# Fitting a minibinder to a hydrophobic patch ringed with charges

The site on this target, a nucleotidyltransferase domain protein from Acididesulfobacillus acetoxydans, mixes several kinds of chemistry. One helix exposes leucines and valines among arginines and acidic residues, and a neighboring strand offers backbone groups for hydrogen bonding. A binder has to cover the nonpolar surface without burying polar groups unpaired.

Target sequence: MLAFEAEIADITRQIGERFNPEQVYLFGSCAKGWAHSRSDIDLCIIMPTRDKRVLVRDMLLELNYERDVDIVVYTPEEWSKHSQDPSTFANVIRRTGVKLRG

Starting binder, 94 residues: SARERVIRALAEEFGEFEAEMRALGLDPAGPEDDETGRGSQAELKRFRDWLRSGEARDLFLNEDFDALSEAEQIVVAREAAKRYFDRERARLLQ

Computed backbone of the complex, before any changes:
């Protein structure tokens, strides 16, 4: 059972509706079942963007959520390349995360 | 909607502040930490926390603000954000 399941489902729904990413993964302590009361929700967003900082900015300001959320972004091209490479953070997310969308 | 355009204006003000701080060498994340967008989130989270604070609520959840046109709401929101960033700039430069 995922920690903060209702909160995670709700923010994932909002991300889908407003940004329509290709994929979303939950990672970090929530995905591993090690979350505590102050844990962040760690999300990996795979979608096209010309500016990851702008995308993260828009997400964090436009979405409605209470718990701290950390967002990392890969373009689909980066994800295809990096998630297959065992030496990368993307690969760790692919192997140990929970796919929420896509 | 007017709310969406106000939020976009606030987001643009944050982007200008972020660019200014990076030009001054005050971005603690550095370019390498920005590969995934992760390194820029600390200052953004501080801004979001301010938007949820009593100060910002008093400004934006106010009948005088609601009575303004969208254009006026955007001006007021941008001015408030600039004052917030003036304080943040002062904090980072001390």
């Amino acid at each position: 059972m995922l920690a903060f399941e209702a909160e995670i489902a709700d923010i994932t729904r909002q991300i889908g509706e407003r940004f329509n990413p290709e994929q979303v993964y939950l990672f970090g302590s929530c995905a591993k079942g090690w979350a505590h009361s102050r844990s962040d929700i760690d999300l990996c967003i795979i979608m096209p963007t010309r500016d990851k900082r702008v995308l993260v900015r828009d997400m964090l300001l436009e979405l409605n959520y209470e718990r701290d959320v950390d967002i990392v972004v890969y373009t689909p091209e980066e994800w295809s390349k990096h998630s297959q490479d065992p030496s990368t953070f993307a690969n760790v997310i692919r192997r140990t995360g929970v796919k929420l969308r896509g | 909607s007017a709310r969406e355009r106000v939020i976009r204006a606030l987001a643009e003000e944050f982007g200008e502040f972020e660019a200014e701080m990076r030009a001054l060498g005050l971005d603690p994340a550095g370019p390498e930490d920005d590969e995934t967008g992760r390194g820029s989130q600390a200052e953004l989270k501080r801004f979001r926390d301010w938007l949820r604070s009593g100060e910002a609520r008093d400004l934006f959840l106010n009948e005088d603000f609601d009575a303004l046109s969208e254009a006026e709401q955007i001006v007021v929101a941008r001015e408030a954000a600039k004052r917030y960033f003036d304080r943040e700039r002062a904090r980072l430069l001390q």

All structures and binding outcomes here come from computation, and none has been measured.

At the start, the binder's first helix lays I7 on target L61, and A11 and F14 on target R57. Binder E18, D27 and D34 form salt bridges with target R53, while the binder's loop meets the strand through T36. The second helix sets Q41, L44, F47 and R48 over the patch formed by target V56, L60 and L61. Each variant is made from the running best, initially this design.

## The rim around target R53

It seems that R22F with F47L, placed in the running best, is strongly unfavorable to predicted binding. Binder R22 sits against the like charge of target R53, so replacing it looks reasonable, while F47 rests on target L61. The variant has no reliable docked position, so neither mutation can be singled out.

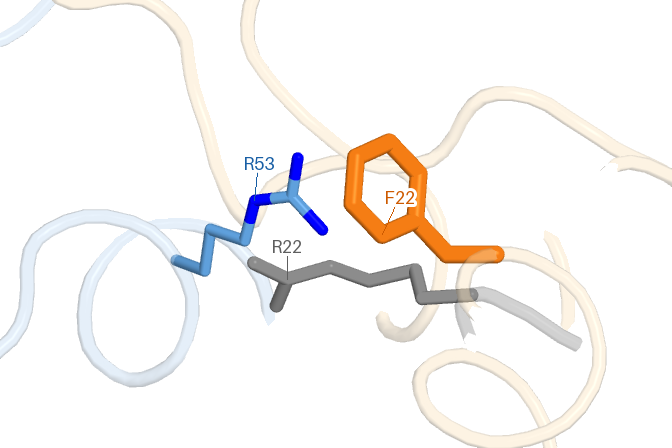
R22F overlaid on the earlier pose, with the old side chain in gray, the new one in orange and target R53 in blue. The close-ups each come from a single predicted structure, whose polar contacts are dashed; only those that persist from model to model count as bonds in the text.

The sequence containing E18W, E35M and Q41H is predicted to bind more loosely. Binder H41 keeps the glutamine's hydrogen bond to the target I71 backbone and adds one to target D70, and M35 keeps the backbone bond to target K52. However, W18 gives up the salt bridge to target R53, and binder K45 loses its own to D70. These losses may outweigh the new bond.

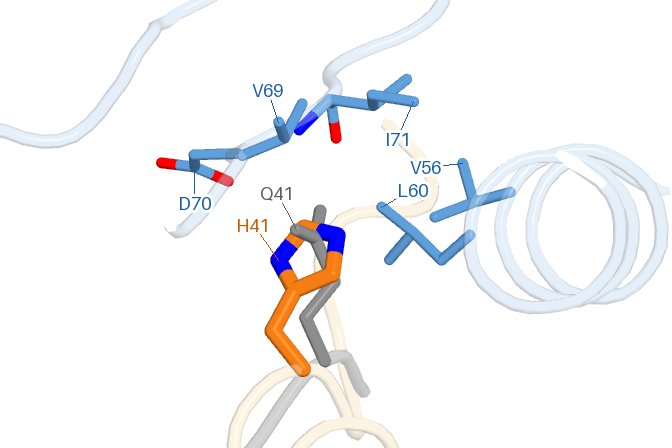
Q41H among target V56, L60, D70 and I71.

Against the target, the R8Q, T36S and F47M form is predicted to perform far worse than the running best. Binder T36 ordinarily packs against target V72 and Y74, F47 covers target L61, and R8 only grazes target E62. Losing a methyl group and an aromatic ring could weaken both packing sites, but no dependable complex emerges to check this.

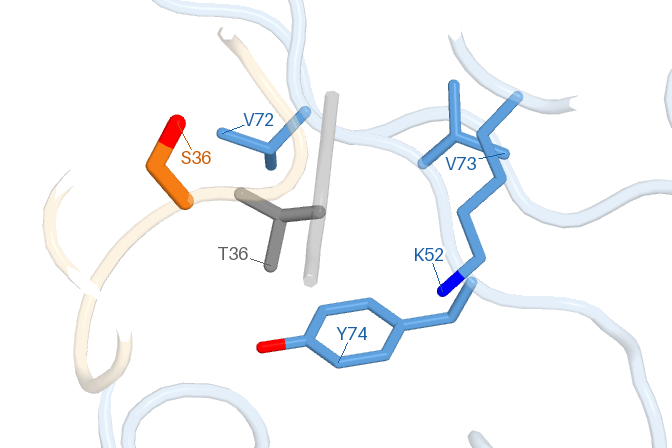
T36S overlaid on the earlier pose, beside target K52, V72, V73 and Y74.

The bottom line on E18Q, E35K and S40A is much poorer predicted binding, with no settled pose. In the running best, binder E18 pairs with target R53, S40 brushes it, and the E35 backbone bonds to target K52. Removing acids and adding a lysine near this basic rim may be electrostatically costly.

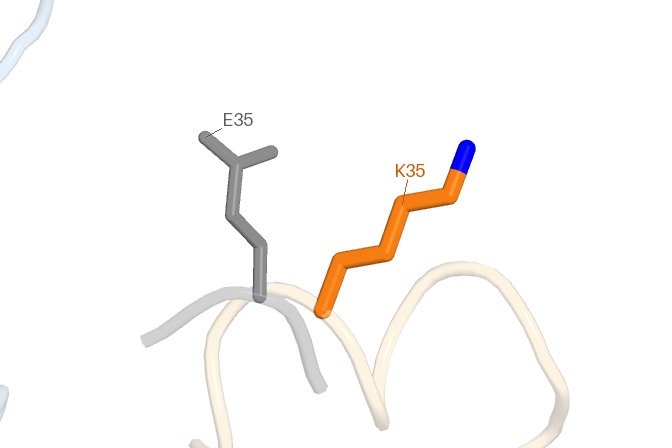
E35K, with no target residue near enough to be drawn.

## The helix end, from target L61 to E66

Placed in the running best, E35R together with R8V and R48H appears highly unfavorable to modelled binding. Binder R48 lies across target L61 and Y65 and hydrogen-bonds to the tyrosine, a reach that histidine probably lacks. R35 again adds positive charge to the loop, and V8 replaces a marginal contact. The docking is too uncertain to separate these effects.

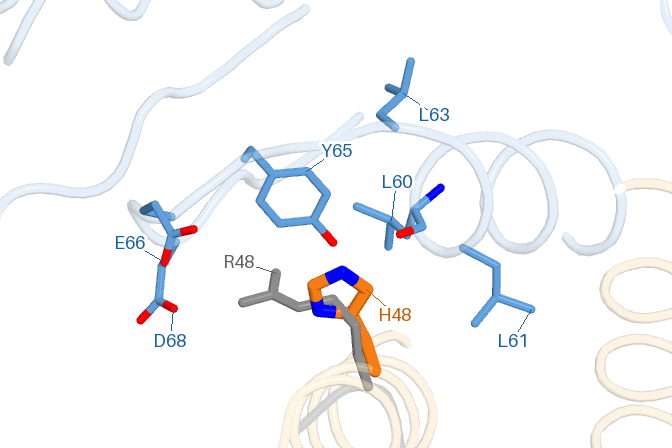
R48H near target L60, L61, Y65 and E66.

The sequence carrying R8D, A11M and L51D is expected to bind far more loosely, and it cannot be placed with confidence. Binder A11 fits closely against target R57, where methionine may lack room. The aspartates replace residues that skim target E62 and L61, potentially putting one acid beside another and a charge beside a leucine.

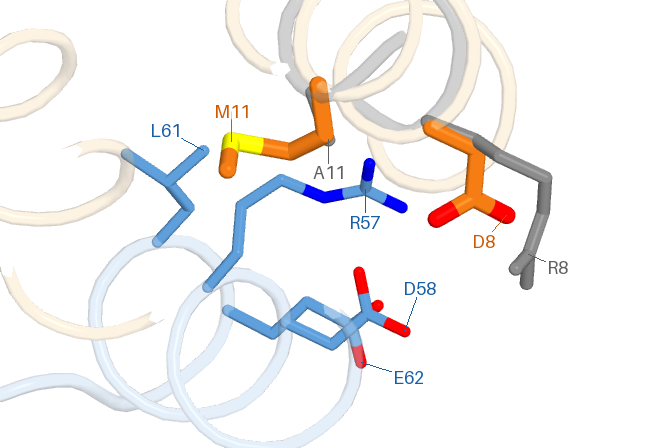
A11M and R8D overlaid on the earlier pose, with target R57, D58, L61 and E62.

The R8E and R48K form performs far worse than the running best in the prediction, again without a trustworthy pose. Binder position 8 turns negative near target E62. Lysine preserves the charge at 48 but lacks arginine's flat, branched tip, which may be what suits target Y65.

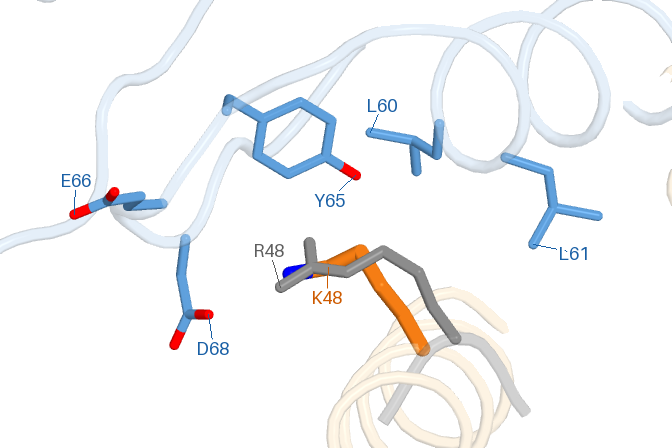
R48K near target L61, Y65, E66 and D68.

## The strand edge and the outskirts of the site

For F14L, E35M and R38Q, the bottom line is poorer computed binding. Binder L14 still meets target R57, and M35 trades the bond to target K52 for packing on F89. Where R38 simply leans on target V72, Q38 adds hydrogen bonds to target R53, I71 and V73. Yet binder D27 loses its bridge to R53 and Q41 leaves target L60, so the gains along the strand may come at the helix's expense.

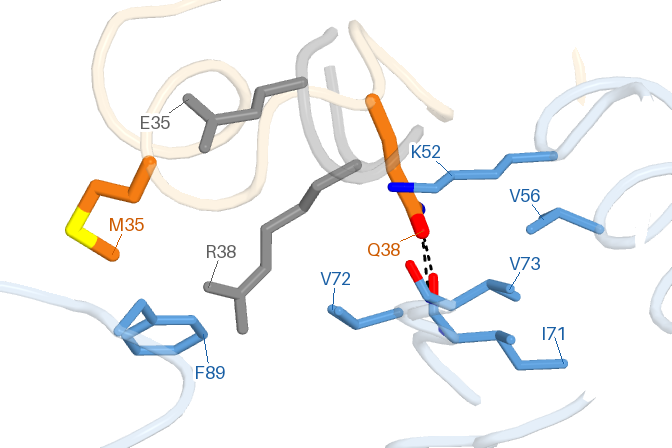
R38Q and E35M with target K52, I71, V72, V73 and F89, the old binder overlaid on the new pose.

It seems that adding V6L and R8E to the running best is unfavorable to predicted binding. Binder position 6 has no lasting target contact in either form, and E8 loses the light touch on target E62, perhaps through repulsion. Because R8E still permits a defined complex here, R48K becomes the likelier cause of the earlier, larger drop.

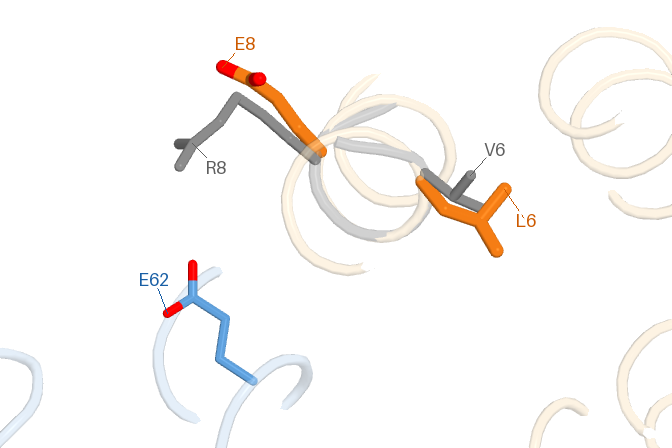
R8E and V6L, shown with target E62.

## The helix face, from target R53 to L61

The sequence containing G30W, S40Y and L44I is predicted to bind more tightly and becomes the running best. Binder G30 has no steady contact and S40 hardly reaches target R53, whereas W30 and Y40 both pack against that arginine, and Y40 hydrogen-bonds to its backbone. I44 retains the leucine's partners, target V56, R57, L60 and L61, though binder E35 loses its bond to target K52. Aromatic rings suit arginine's long stem and flat cationic end, which plausibly explains the gain, but no mutation is tested alone.

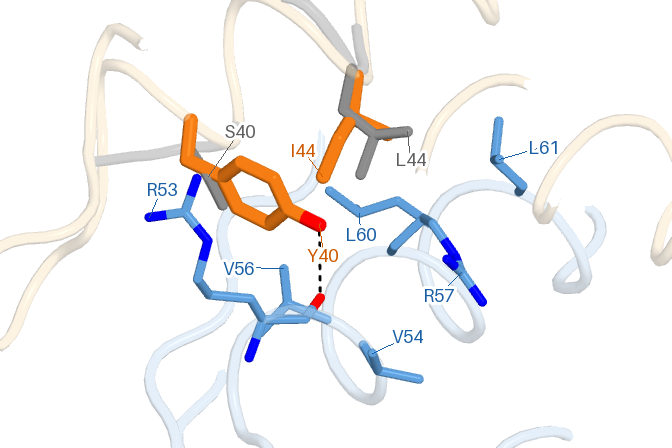
L44I and S40Y against target R53, V56, R57, L60 and L61.

Against the target, the E18Q, R22W and Q41I form is computed to do far worse than the new running best, with no credible pose. Binder Q41 packs against target V56, L60 and I71 while hydrogen-bonding to the I71 backbone, a bond that an isoleucine side chain cannot make. The other mutations remove charges near target R53 and may contribute.

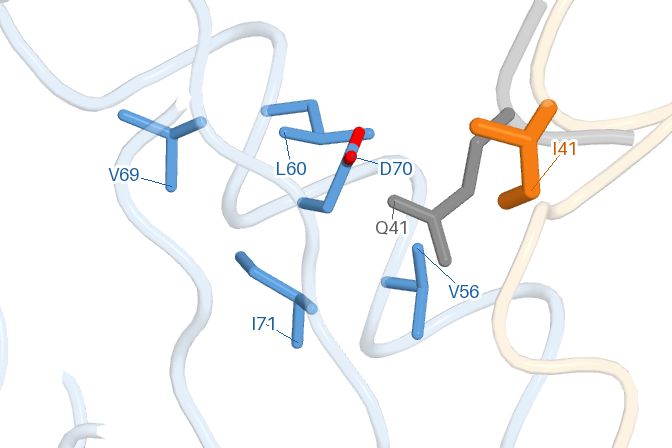
Q41I among target V56, L60, D70 and I71.

The bottom line on D27Y with I44V is improved predicted binding, and both are carried forward. Binder Y27 gives up the salt bridge to target R53 and finds no steady partner. The smaller V44 lets go of target V56 but keeps R57, L60 and L61. Meanwhile binder Y40 gains packing on R57, and K45 on L60. A shorter central side chain may let the second helix settle closer, although the contribution of Y27 is unresolved.

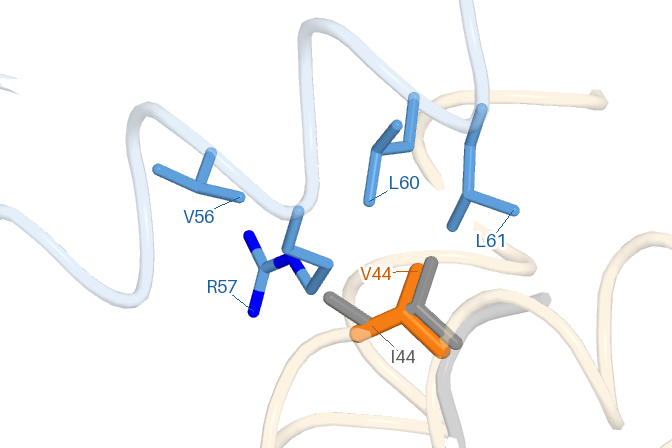
I44V facing target V56, R57, L60 and L61.

## Along the binder's first helix

In the running best, I7M with R22E seems inconsequential for predicted binding, and neither is kept. Binder E22 turns a repulsion with target R53 into a salt bridge, and E18 gains one with target R57. But M7 only skims target L61 and E62, where isoleucine packs, and binder A11 shifts its packing from R57 to L61. Better charge pairing and looser packing may cancel.

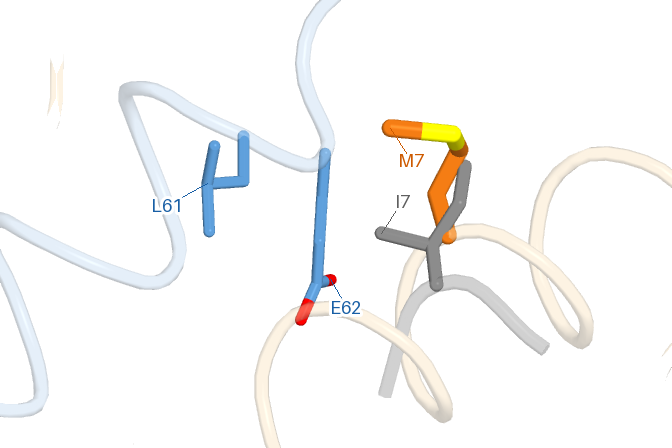
I7M beside target L61 and E62.

The sequence with R8M, E18S and R22K binds more loosely in the model. In the current running best, binder R8 forms a salt bridge with target E62. M8 replaces it with packing on target D58 and E62, and binder I7 loses its E62 contact. S18 gives up only a faint touch on target R53, and K22 keeps the like charge there, so the lost bridge is the most visible explanation.

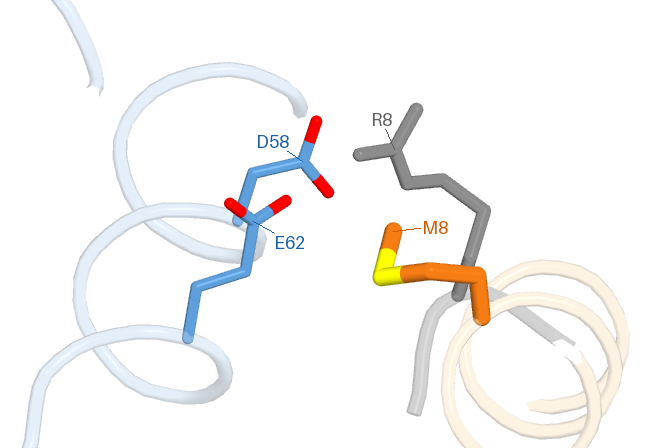
R8M beside target D58 and E62.

The A11V, Y40S and F47Y form is predicted to perform far worse than the running best. Serine at binder position 40 loses the tyrosine's contacts with target R53 and R57. V11 packs on target L61 in place of alanine's packing and backbone bond with R57, while Y47 stays on L61. The binder's loop recovers some of its starting contacts, but Q41 loses packing on target I71. Uncovering the target's arginines is a likely cost.

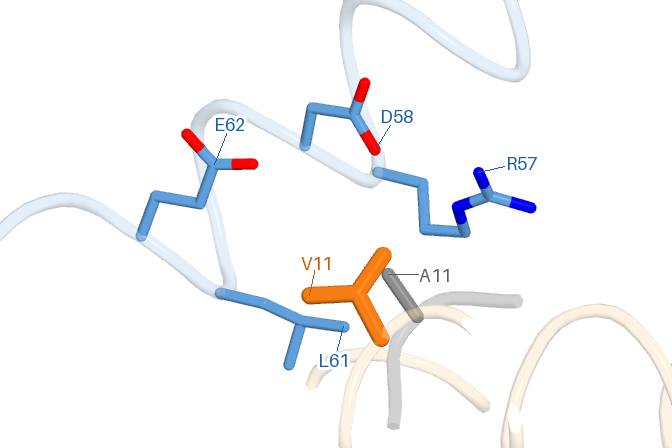
A11V among target R57, D58, L61 and E62.

## The central patch and its flanks

For F14M, E18Q and Q41A, the upshot is much poorer predicted binding, and no well-defined complex forms. Alanine cannot span from target V56 and L60 to the I71 backbone as binder Q41 does, and M14 takes an aromatic ring away from target R57. Every variant containing E18Q loses its pose too, so the blame cannot rest on position 41 alone.

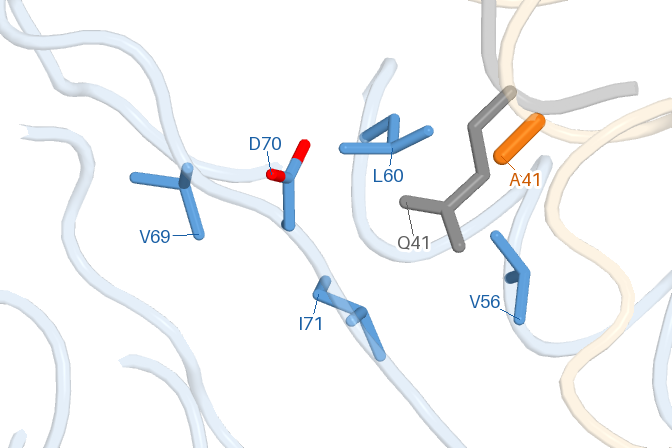
Q41A with target V56, L60, D70 and I71.

It appears that I7L, T36D and F47L together are unfavorable to computed binding. Binder L7 merely grazes target L61, and D36 loses the packing that threonine now makes on target F89. L47 still reaches L61. Farther out, binder E35 releases target Y74, and E4 loses a salt bridge with target R18, suggesting that both flanks loosen.

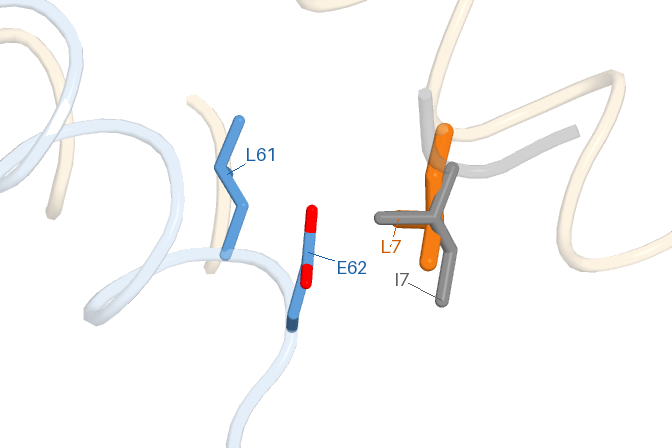
I7L beside target L61 and E62.

The sequence containing R22K, K45R and F47L is modelled as binding more loosely. Binder K45 lays its stem on target L60 and bridges both D68 and D70. Arginine keeps the D70 bridge and a bond to the target V69 backbone, but loses the L60 packing and the D68 bridge. K22 has no steady contact, and L47 remains on target L61. Binder R48 also loses contacts with L60 and L61, and E4 with target R18, so these conservative changes seem to disturb their surroundings.

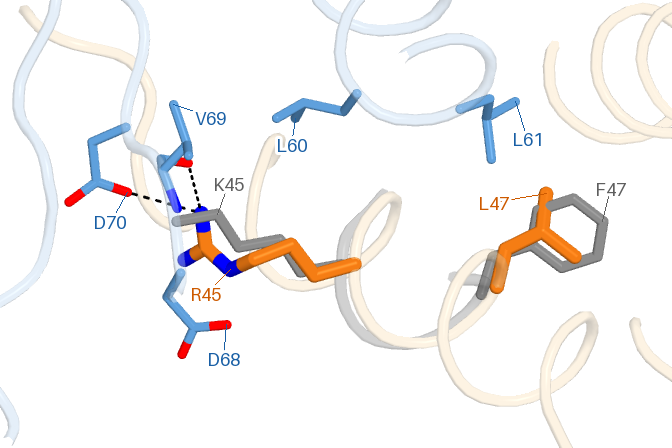
K45R and F47L with target L60, L61, D68, V69 and D70.

Against the target, the Q41W and V44Y form is expected to perform far worse than the running best. Binder Q41 and V44 both sit directly on target L60. Large rings probably overfill this space, and tryptophan is unlikely to reproduce the glutamine's bond to target I71, though there is no reliable pose to confirm it.

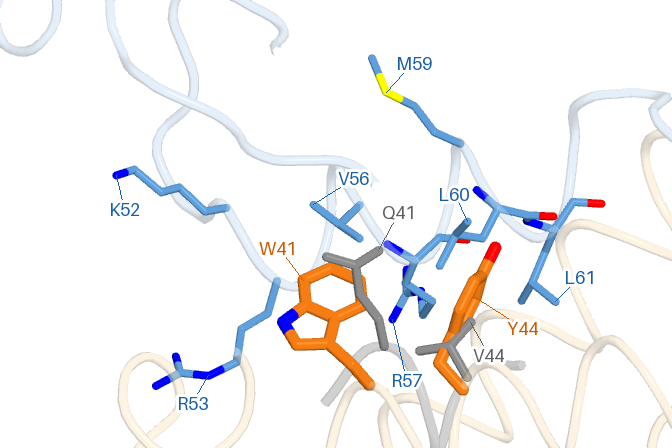
Q41W and V44Y overlaid on the earlier pose, with target R53, V56, R57, L60 and L61.

## The whole interface

The overall best design carries D27Y, G30W, S40Y and L44V, the last reached by way of isoleucine. Its predicted binding is far better than that of the start, and its interface is modelled with confidence.

Final sequence: SARERVIRALAEEFGEFEAEMRALGLYPAWPEDDETGRGYQAEVKRFRDWLRSGEARDLFLNEDFDALSEAEQIVVAREAAKRYFDRERARLLQ

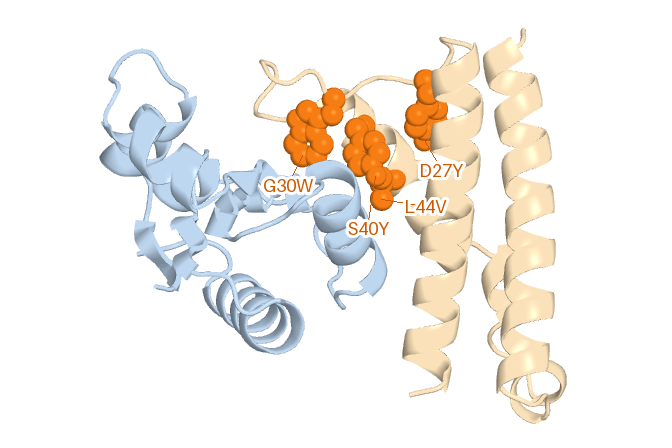
The final complex, with the target in pale blue, the binder in pale orange and side chains that differ from the start as orange spheres.

Because the mutations come in groups, preferences at single positions are inferences. The predictions favor a compact, branched side chain at binder position 44 over target L60 and L61, flanked by I7 and F47. They favor aromatic cover for target R53 and R57, supplied by binder W30, Y40 and F14, with a small alanine at 11.

Around that core, they favor side chains that both pack and make polar bonds: binder Q41 to the target I71 backbone, K45 to target D68 and D70, and R48 to target Y65. At the edges, binder E4, R8 and R52 pair with target R18, E62 and E66 respectively, while binder E35 and T36 cover target Y74 and F89.

The predictions argue against bulky rings at binder positions 41 and 44, larger residues at 11, acids at 8 and positive charges at 35. Even swapping lysine and arginine at 45 or 48 accompanies weaker predicted binding, which suggests that this target needs the shape of those side chains as well as their charge.